# Nanobody side chains at a helical surface of YtxJ

A protein surface that places acidic groups beside exposed hydrocarbon poses a chemical problem for a binder. Covering the nonpolar groups releases water, but covering a carboxylate is costly unless a polar partner replaces the water it loses. The helical site considered here, on the bacillithiol system redox-active protein YtxJ from Bacteroidota, has this mixed character. The binder is a nanobody, numbered sequentially along its chain rather than by an antibody scheme.

Target sequence: MIQINWKELNTEANLPEIIAQSFSGPCLIFKHSTRCSISKTALSRLERTWHQIPQPPTAYYLDLLQNRVASNAVAEQFSVQHESPQVLLIHNGGCSYHASHSQINAADLAEQLQNLLEVKQQLN

Starting nanobody: QVQLVESGGGLVQAGGSLRLACIASGRTSSIKTMAWFRQAPGKEREFVAAIYWSIDFSYYGESVKGRFTISRDNAKNTVYLQMNRLKPEDTAVYFCAALRLYVVYANLESEVDFWGQGTQVTVSS

Co-folded model of the target and the binder:
Amino acid sequence: MIQINWKELNTEANLPEIIAQSFSGPCLIFKHSTRCSISKTALSRLERTWHQIPQPPTAYYLDLLQNRVASNAVAEQFSVQHESPQVLLIHNGGCSYHASHSQINAADLAEQLQNLLEVKQQLN
Amino acid sequence: QVQLVESGGGLVQAGGSLRLACIASGRTSSIKTMAWFRQAPGKEREFVAAIYWSIDFSYYGESVKGRFTISRDNAKNTVYLQMNRLKPEDTAVYFCAALRLYVVYANLESEVDFWGQGTQVTVSS
Repeated sequence: MIQINWKELNTEANLPEIIAQSFSGPCLIFKHSTRCSISKTALSRLERTWHQIPQPPTAYYLDLLQNRVASNAVAEQFSVQHESPQVLLIHNGGCSYHASHSQINAADLAEQLQNLLEVKQQLN
Repeated sequence: QVQLVESGGGLVQAGGSLRLACIASGRTSSIKTMAWFRQAPGKEREFVAAIYWSIDFSYYGESVKGRFTISRDNAKNTVYLQMNRLKPEDTAVYFCAALRLYVVYANLESEVDFWGQGTQVTVSS
């Protein structure tokens, strides 16, 4: 069973690391509310299906109940309206894809990640 | 709402050194990234160096890497550019820049929120 190796996004100061890392490979930010059943269902579904992603991104976990300042900073930095639950795919310093609520799934993430690789090959 | 004032420019012989300073005033708590750019006559403005305001992270343009060092003093709201082993090709107006976002090299100039007036650096042979 493959588990997601979650890194924490707890403060605004974590954002520069994620942005820099996103130039070496895509990064995923998952905004989670630990008291919300929709958010719990989305997290569980993502964890169960993570193995379907051939080259998974570096994954960051943002606990919305504990880290509202960090959540606001993510929305401002990437110009993506806050939602809960929400995933953001960060590549080359920007948000290339985001999804919220029931739209969060590994198959769509895998497709978005594949699209990023195809753009790179087309430049050759 | 943020004002940037550069100082430390001047005339120097090739191989010499200069240290530029940029003092930020006004609503500086919004600043996330500080940077230096330069523009030689008849050329496009070129990225020189950038530093994050609250994190120890900096990066450089390829033409200055290893010769220039960017640093900061948050207590004085000041960013420095130490320029060593100067070449005539380094002759330009140097501009301080501030950004309200964390930005890396690719989109840096387009994301600049505040520019300084510039300071002239002239490197003679």

All structures and binding outcomes here are computed predictions, with no experimental measurement behind them. Each variant is built from the best design so far, called the reference, and is compared with it.

On the target, A13, L15, P16, I19, A20, F23 and A73 supply nonpolar surface, while E12, E76 and Q77 supply charge and hydrogen bonding. In the starting model, the binder's K32 in CDR1 forms a salt bridge with target E12. From CDR2, Y52 lies against target P16 and I55 against A13 and P16. From CDR3, L101 meets target Q77, Y102 covers E12 and P16, and V104 and A106 reach F23.

## CDR2 beside target A13 and P16

Introduced into the reference, the I55V mutation is predicted to roughly preserve binding to the target. Valine keeps the branched, nonpolar character of the isoleucine that touches target A13 and P16, but is one carbon shorter. That carbon may contribute little, although the variant cannot be placed reliably enough to tell whether the contacts survive. The reference keeps I55.

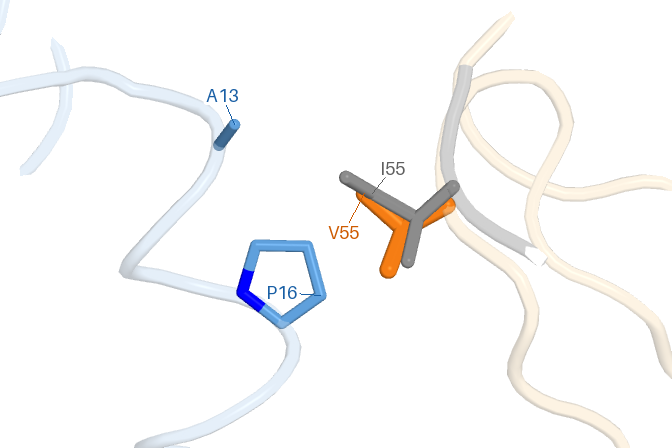
The I55V mutation beside target A13 and P16, with the old side chain in gray, the new one in orange and target residues in blue. Here and below, any dashes link polar atoms that lie close in one sampled model; a bond that most other predictions lack is treated as absent in the text.

It would seem that Y52D leaves predicted affinity for the target lower. The binder's tyrosine rests against target P16, a common pairing in which an aromatic face meets the C–H groups of a proline ring. Aspartate has no such face and adds negative charge to a binder approaching an acidic site. Either could matter, but the variant's position on the target is uncertain, and it is set aside.

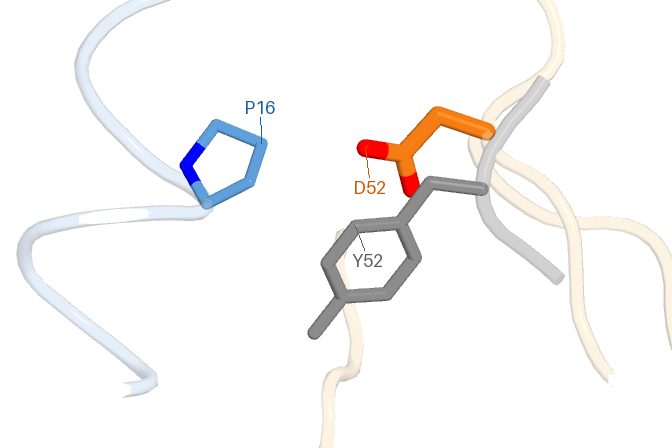
The Y52D mutation beside target P16.

Y52K is flagged for a possible loss of predicted affinity. Lysine is longer than aspartate and opposite in charge, yet it too gives no dependable model of the complex. Since both charges fare worse, loss of the ring against target P16 is a simpler explanation than charge repulsion. Y52 stays.

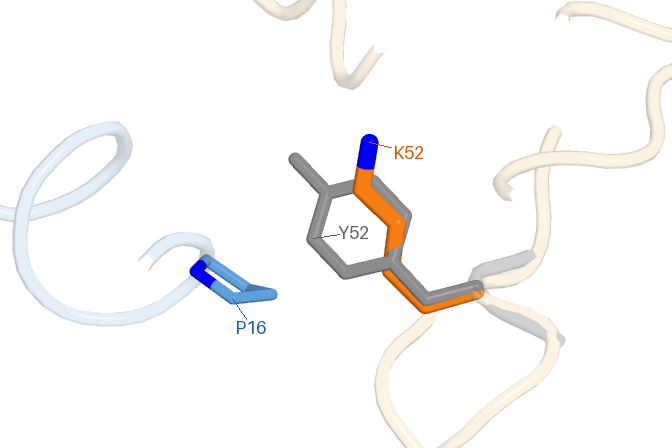
The Y52K variant laid onto the reference pose, beside target P16.

## CDR3 between target Q77 and F23

For the Y102S variant, the predicted binding affinity declines. In the reference, Y102 lies over target E12 and P16, and its backbone donates or accepts a hydrogen bond with target Q77. Serine retains a hydroxyl and could in principle make the same backbone bond, but no well-defined binding position emerges. The ring's bulk is probably what is missed, and the mutation is not kept.

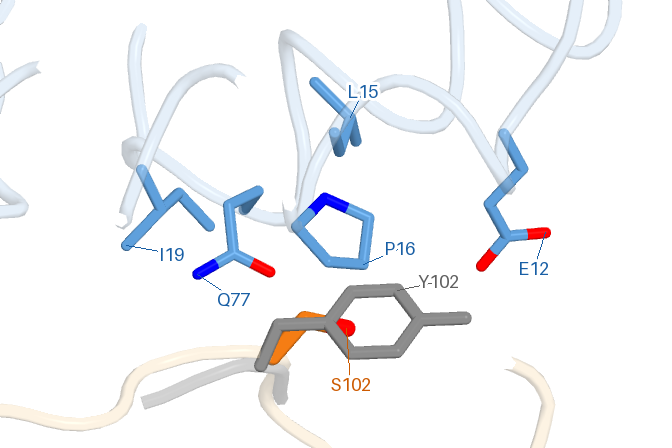
The Y102S variant laid onto the reference pose, near target E12, L15, P16, I19 and Q77.

I31T + L101I + Y102F, when placed in the reference, shifts predicted binding favorably. The binder's residue 31, in CDR1, makes no persistent target contact as either isoleucine or threonine, and I101 meets target Q77 as leucine did. F102 keeps the contacts with E12 and P16 and the backbone bond to Q77, and now also reaches target L15. Nearby, the binder's K32 adds close contact with E12, V104 gains P16, and Y105 takes over from A106 against F23.

Removing the tyrosine hydroxyl may let the ring settle into more nonpolar surroundings, but the three mutations arrive together and none can be credited alone. All three enter the reference.

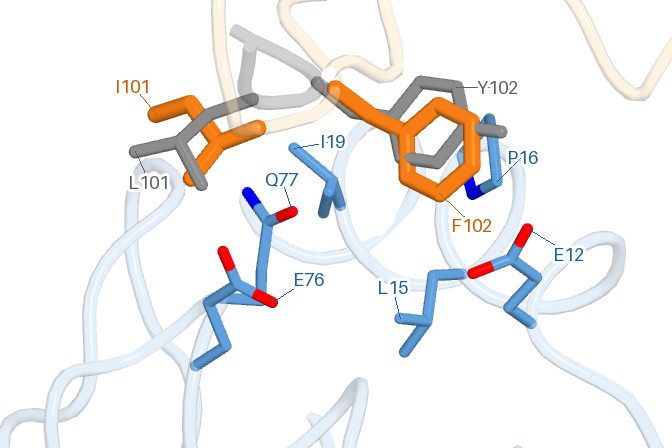
The Y102F and L101I mutations, with target E12, L15, P16, I19, E76 and Q77.

Engineered into this new reference, Y105R tightens predicted binding. The binder's residue 105 lies against target F23 both before and after, so the contacts do not explain the gain. Arginine can lay its aliphatic stem or flat guanidinium group against an aromatic ring, and its positive charge may suit the acidic site, but both ideas are conjecture. R105 is carried forward.

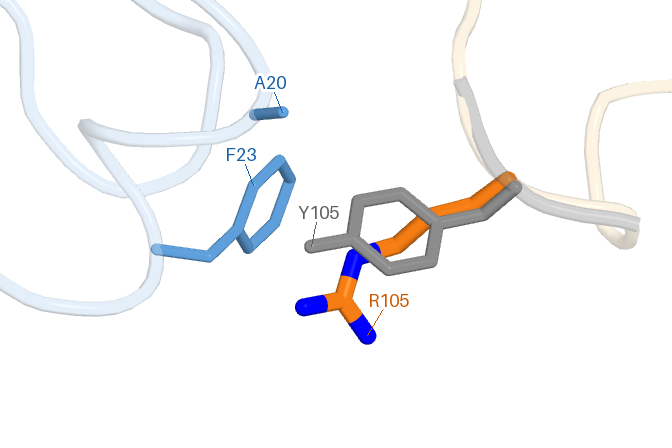
The Y105R mutation beside target A20 and F23.

F102I appears to leave predicted affinity much lower. Phenylalanine spans target E12, L15 and P16, whereas the isoleucine variant has no trustworthy placement. Isoleucine is strongly hydrophobic but shorter and branched close to the backbone, which suggests that this spot needs a particular shape as well as nonpolar character. F102 is retained.

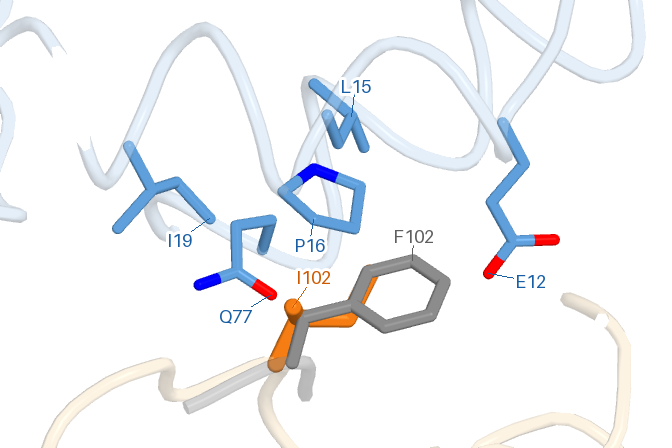
The F102I mutation, with target E12, L15, P16, I19 and Q77.

I101V raises a flag for a possible drop in predicted affinity. Valine still touches target Q77, so no partner is lost. With one carbon fewer, it may cover the glutamine less completely, although the contacts alone do not establish this. The reference keeps I101.

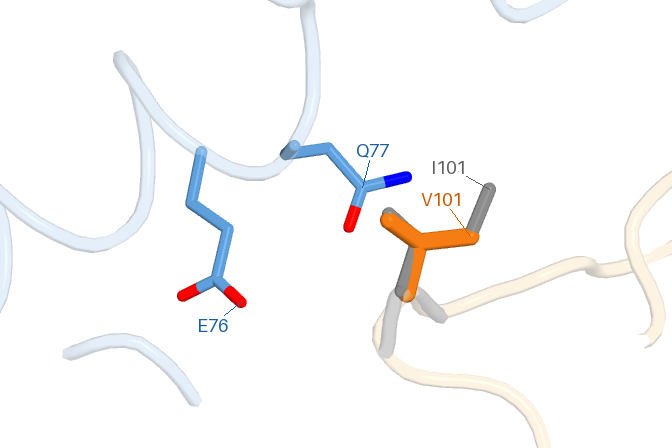
The I101V mutation beside target E76 and Q77.

## The surfaces around target P16 and Q77

For the Y52G variant, the computed affinity declines sharply. Glycine removes the side chain that lay against target P16 and makes no lasting contact of its own. CDR2 adjusts in the model: the binder's F57 now meets P16, while I55 loses it. The substitute ring evidently does not compensate, and glycine may also make the loop more flexible. Together with the aspartate and lysine variants, this supports a role for the Y52 ring, which stays in place.

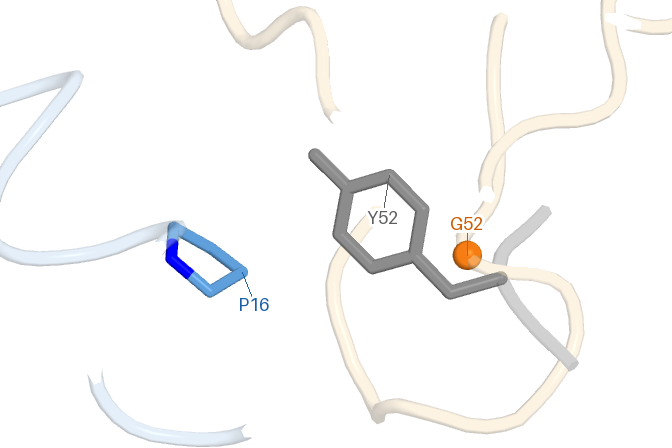
The Y52G mutation beside target P16.

Placed in the reference, F102T is predicted to shift binding very unfavorably. Threonine is small and partly polar, and is unlikely to cover the stretch of target E12, L15 and P16 that phenylalanine occupies. The model cannot settle on a bound arrangement, so this explanation rests on the reference structure. The mutation is discarded.

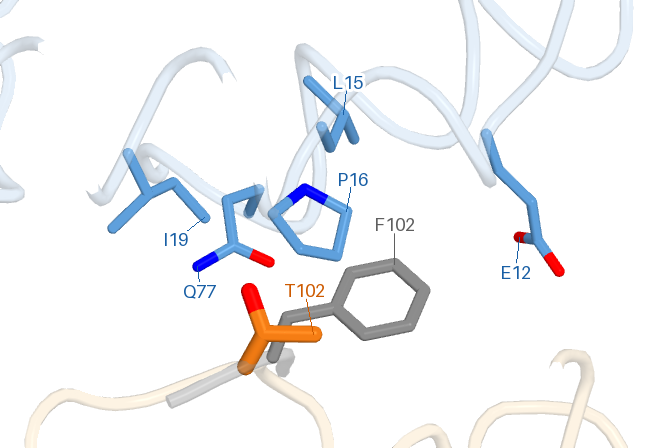
The F102T variant laid onto the reference pose, near target E12, L15, P16, I19 and Q77.

The I101Y mutation is expected to loosen binding. Tyrosine maintains the contact with target Q77, but farther along CDR3 the binder's R105 loses target F23 and A106 takes its place. The larger side chain may be accommodated only by shifting the loop. With valine also worse, position 101 seems to prefer an intermediate size, and isoleucine is retained.

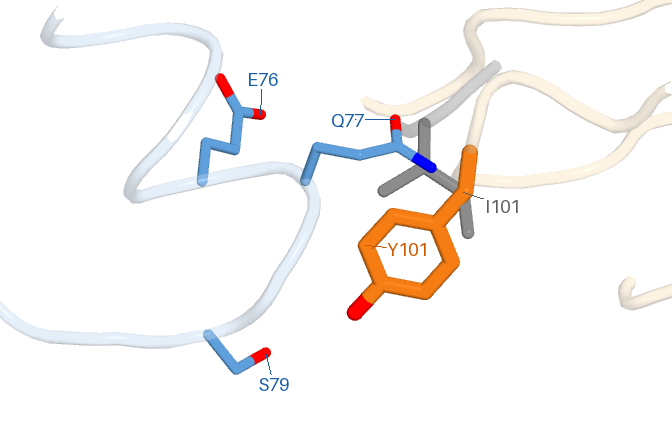
The I101Y mutation beside target E76, Q77 and S79.

It would seem that F102A leaves modelled affinity far lower. Alanine amounts to phenylalanine without its ring, so it removes most of the surface that meets target E12, L15 and P16 without adding a polar group. No reliable complex results. The ring itself therefore appears important, and F102 stays.

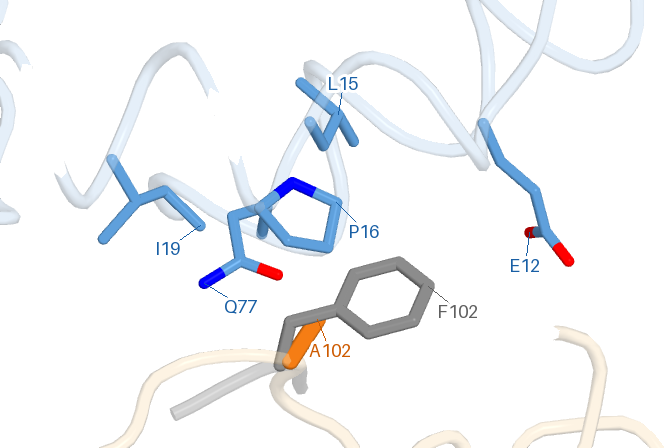
The F102A variant laid onto the reference pose, near target E12, L15, P16, I19 and Q77.

## The loops surrounding target E12

S54L is flagged for a possible loss of computed affinity. In the reference, this CDR2 serine forms a hydrogen bond with target E12. Leucine cannot make that side-chain bond and instead leans against target A13. The effects spread across the binder: I55 loses A13, V104 loses P16 and R105 loses F23, while R100 gains a salt bridge to target E76 and I101 also touches E76. These new contacts apparently do not make up for the lost hydrogen bond and nonpolar coverage. S54 is kept.

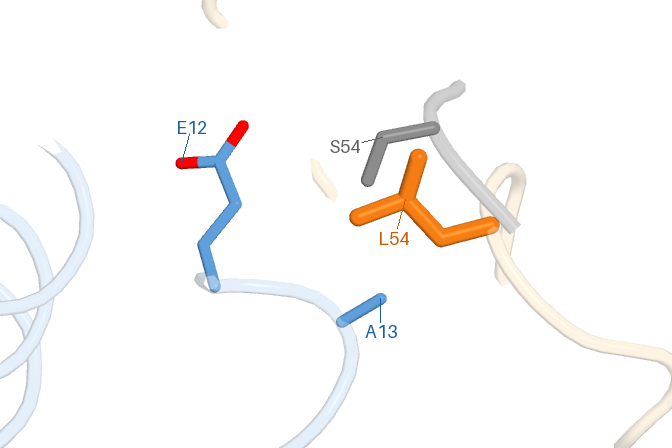
The S54L mutation beside target E12 and A13.

For the F102L variant, predicted affinity falls steeply. Leucine comes closer to phenylalanine in shape than isoleucine does, since it branches at the same carbon, but it is still smaller and is not flat. The contacts with target E12, L15 and P16 give way to an uncertain placement, consistent with a need for a broad aromatic surface. The reference is unchanged.

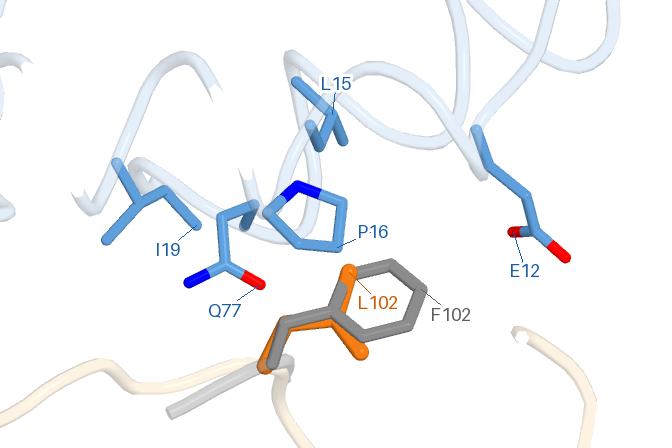
The F102L mutation, with target E12, L15, P16, I19 and Q77.

K32R, when introduced into the reference, moves predicted binding in a favorable direction. The binder's lysine at this stage already lies against target E12 and forms salt bridges with both E12 and E76. Arginine keeps these interactions and adds contact with target A73. Its longer reach and wide guanidinium group, with several hydrogen-bond donors, plausibly suit the space between two carboxylates. R32 becomes part of the reference.

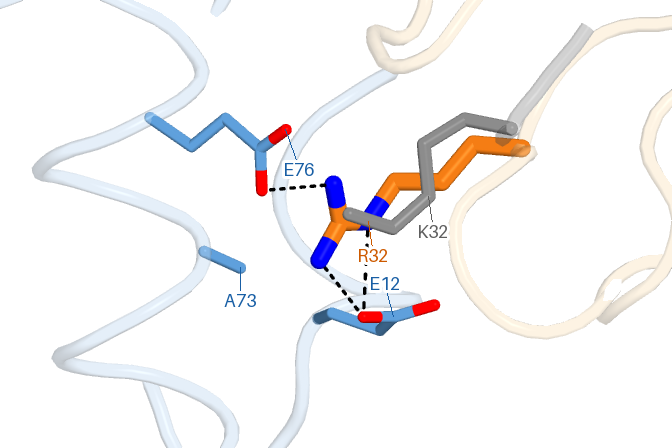
The K32R mutation, with target E12, A73 and E76.

## CDR3 across target L15, I19 and F23

Engineered together, R100K + F102I + R105F greatly loosens predicted binding. The binder's R100 only grazes target E76, and lysine makes no sustained contact. I102 keeps L15, P16 and the backbone bond to Q77, and gains target I19, but loses E12. F105 touches target A20 as well as F23, at the cost of a positive charge.

The added nonpolar contacts thus accompany a much poorer prediction. F102I is the likeliest cause, because it was strongly unfavorable alone in the previous reference, but the effects of the other two mutations cannot be separated. None is kept.

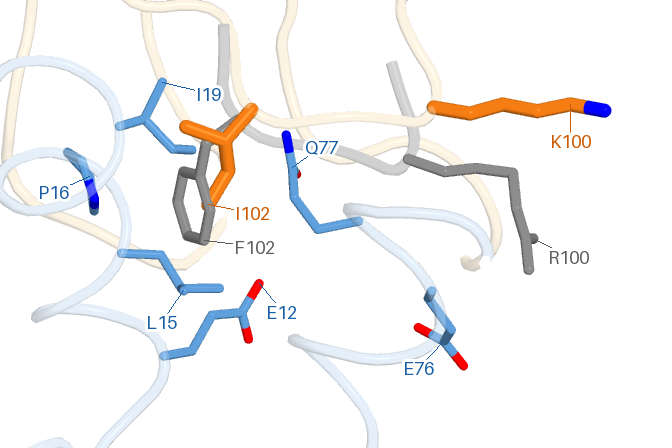
The F102I and R100K mutations, with target E12, L15, P16, I19, E76 and Q77.

F102L, now in the reference that carries R32, again appears to leave predicted affinity far lower. The ring over target E12, L15 and P16 is removed, and the variant's placement is once more unresolved. Arginine at the neighboring acidic pair does not seem to make the ring dispensable, and F102 is retained.

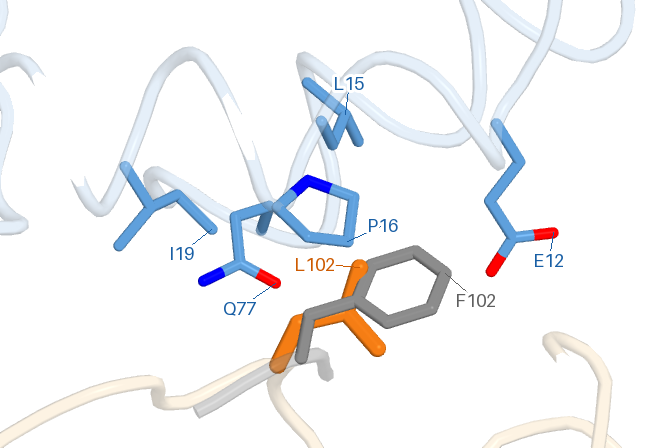
The F102L mutation in the R32 background, with target E12, L15, P16, I19 and Q77.

## The interface as a whole

The best design overall carries I31T + K32R + L101I + Y102F + Y105R. It is predicted to bind far better than the starting nanobody, although its modelled interface is only moderately confident.

Final nanobody: QVQLVESGGGLVQAGGSLRLACIASGRTSSTRTMAWFRQAPGKEREFVAAIYWSIDFSYYGESVKGRFTISRDNAKNTVYLQMNRLKPEDTAVYFCAALRIFVVRANLESEVDFWGQGTQVTVSS

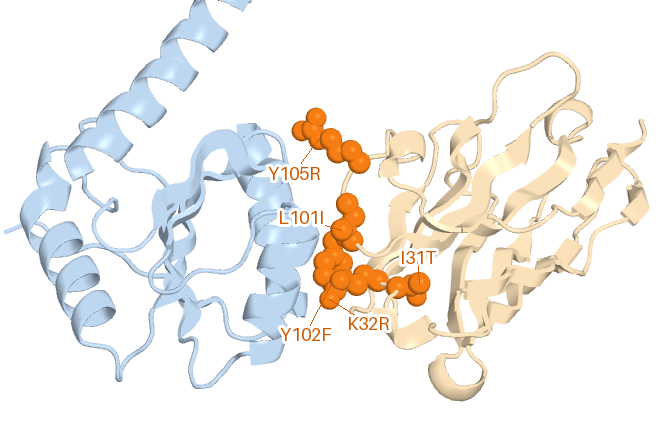
The final complex, with the target in pale blue, the binder in pale orange and side chains that differ from the start as orange spheres.

The predictions favor a binder with two aromatic rings against target P16. One is tyrosine at position 52. The other, at position 102, is phenylalanine in the best design, where it also covers target E12 and L15 while its backbone bonds to Q77. Its advantage over tyrosine is not isolated, but every nonaromatic replacement tried at either position fares worse.

At the target's acidic pair, the predictions favor arginine at binder position 32, bridging E12 and E76, and serine over leucine at position 54, where the hydroxyl can bond to E12. Isoleucine at 101 suits target Q77 better than the smaller valine or larger tyrosine, and arginine at 105 is preferred to tyrosine against target F23. The binder's I55, over A13 and P16, and V104, over P16, I19 and A20, complete the nonpolar coverage, with valine apparently tolerated at 55.

The changes to avoid, on these predictions, are removing either ring, treating an aliphatic side chain as equivalent to an aromatic one at 102, and adding bulk at 54 or 101, which in both cases draws R105 away from target F23.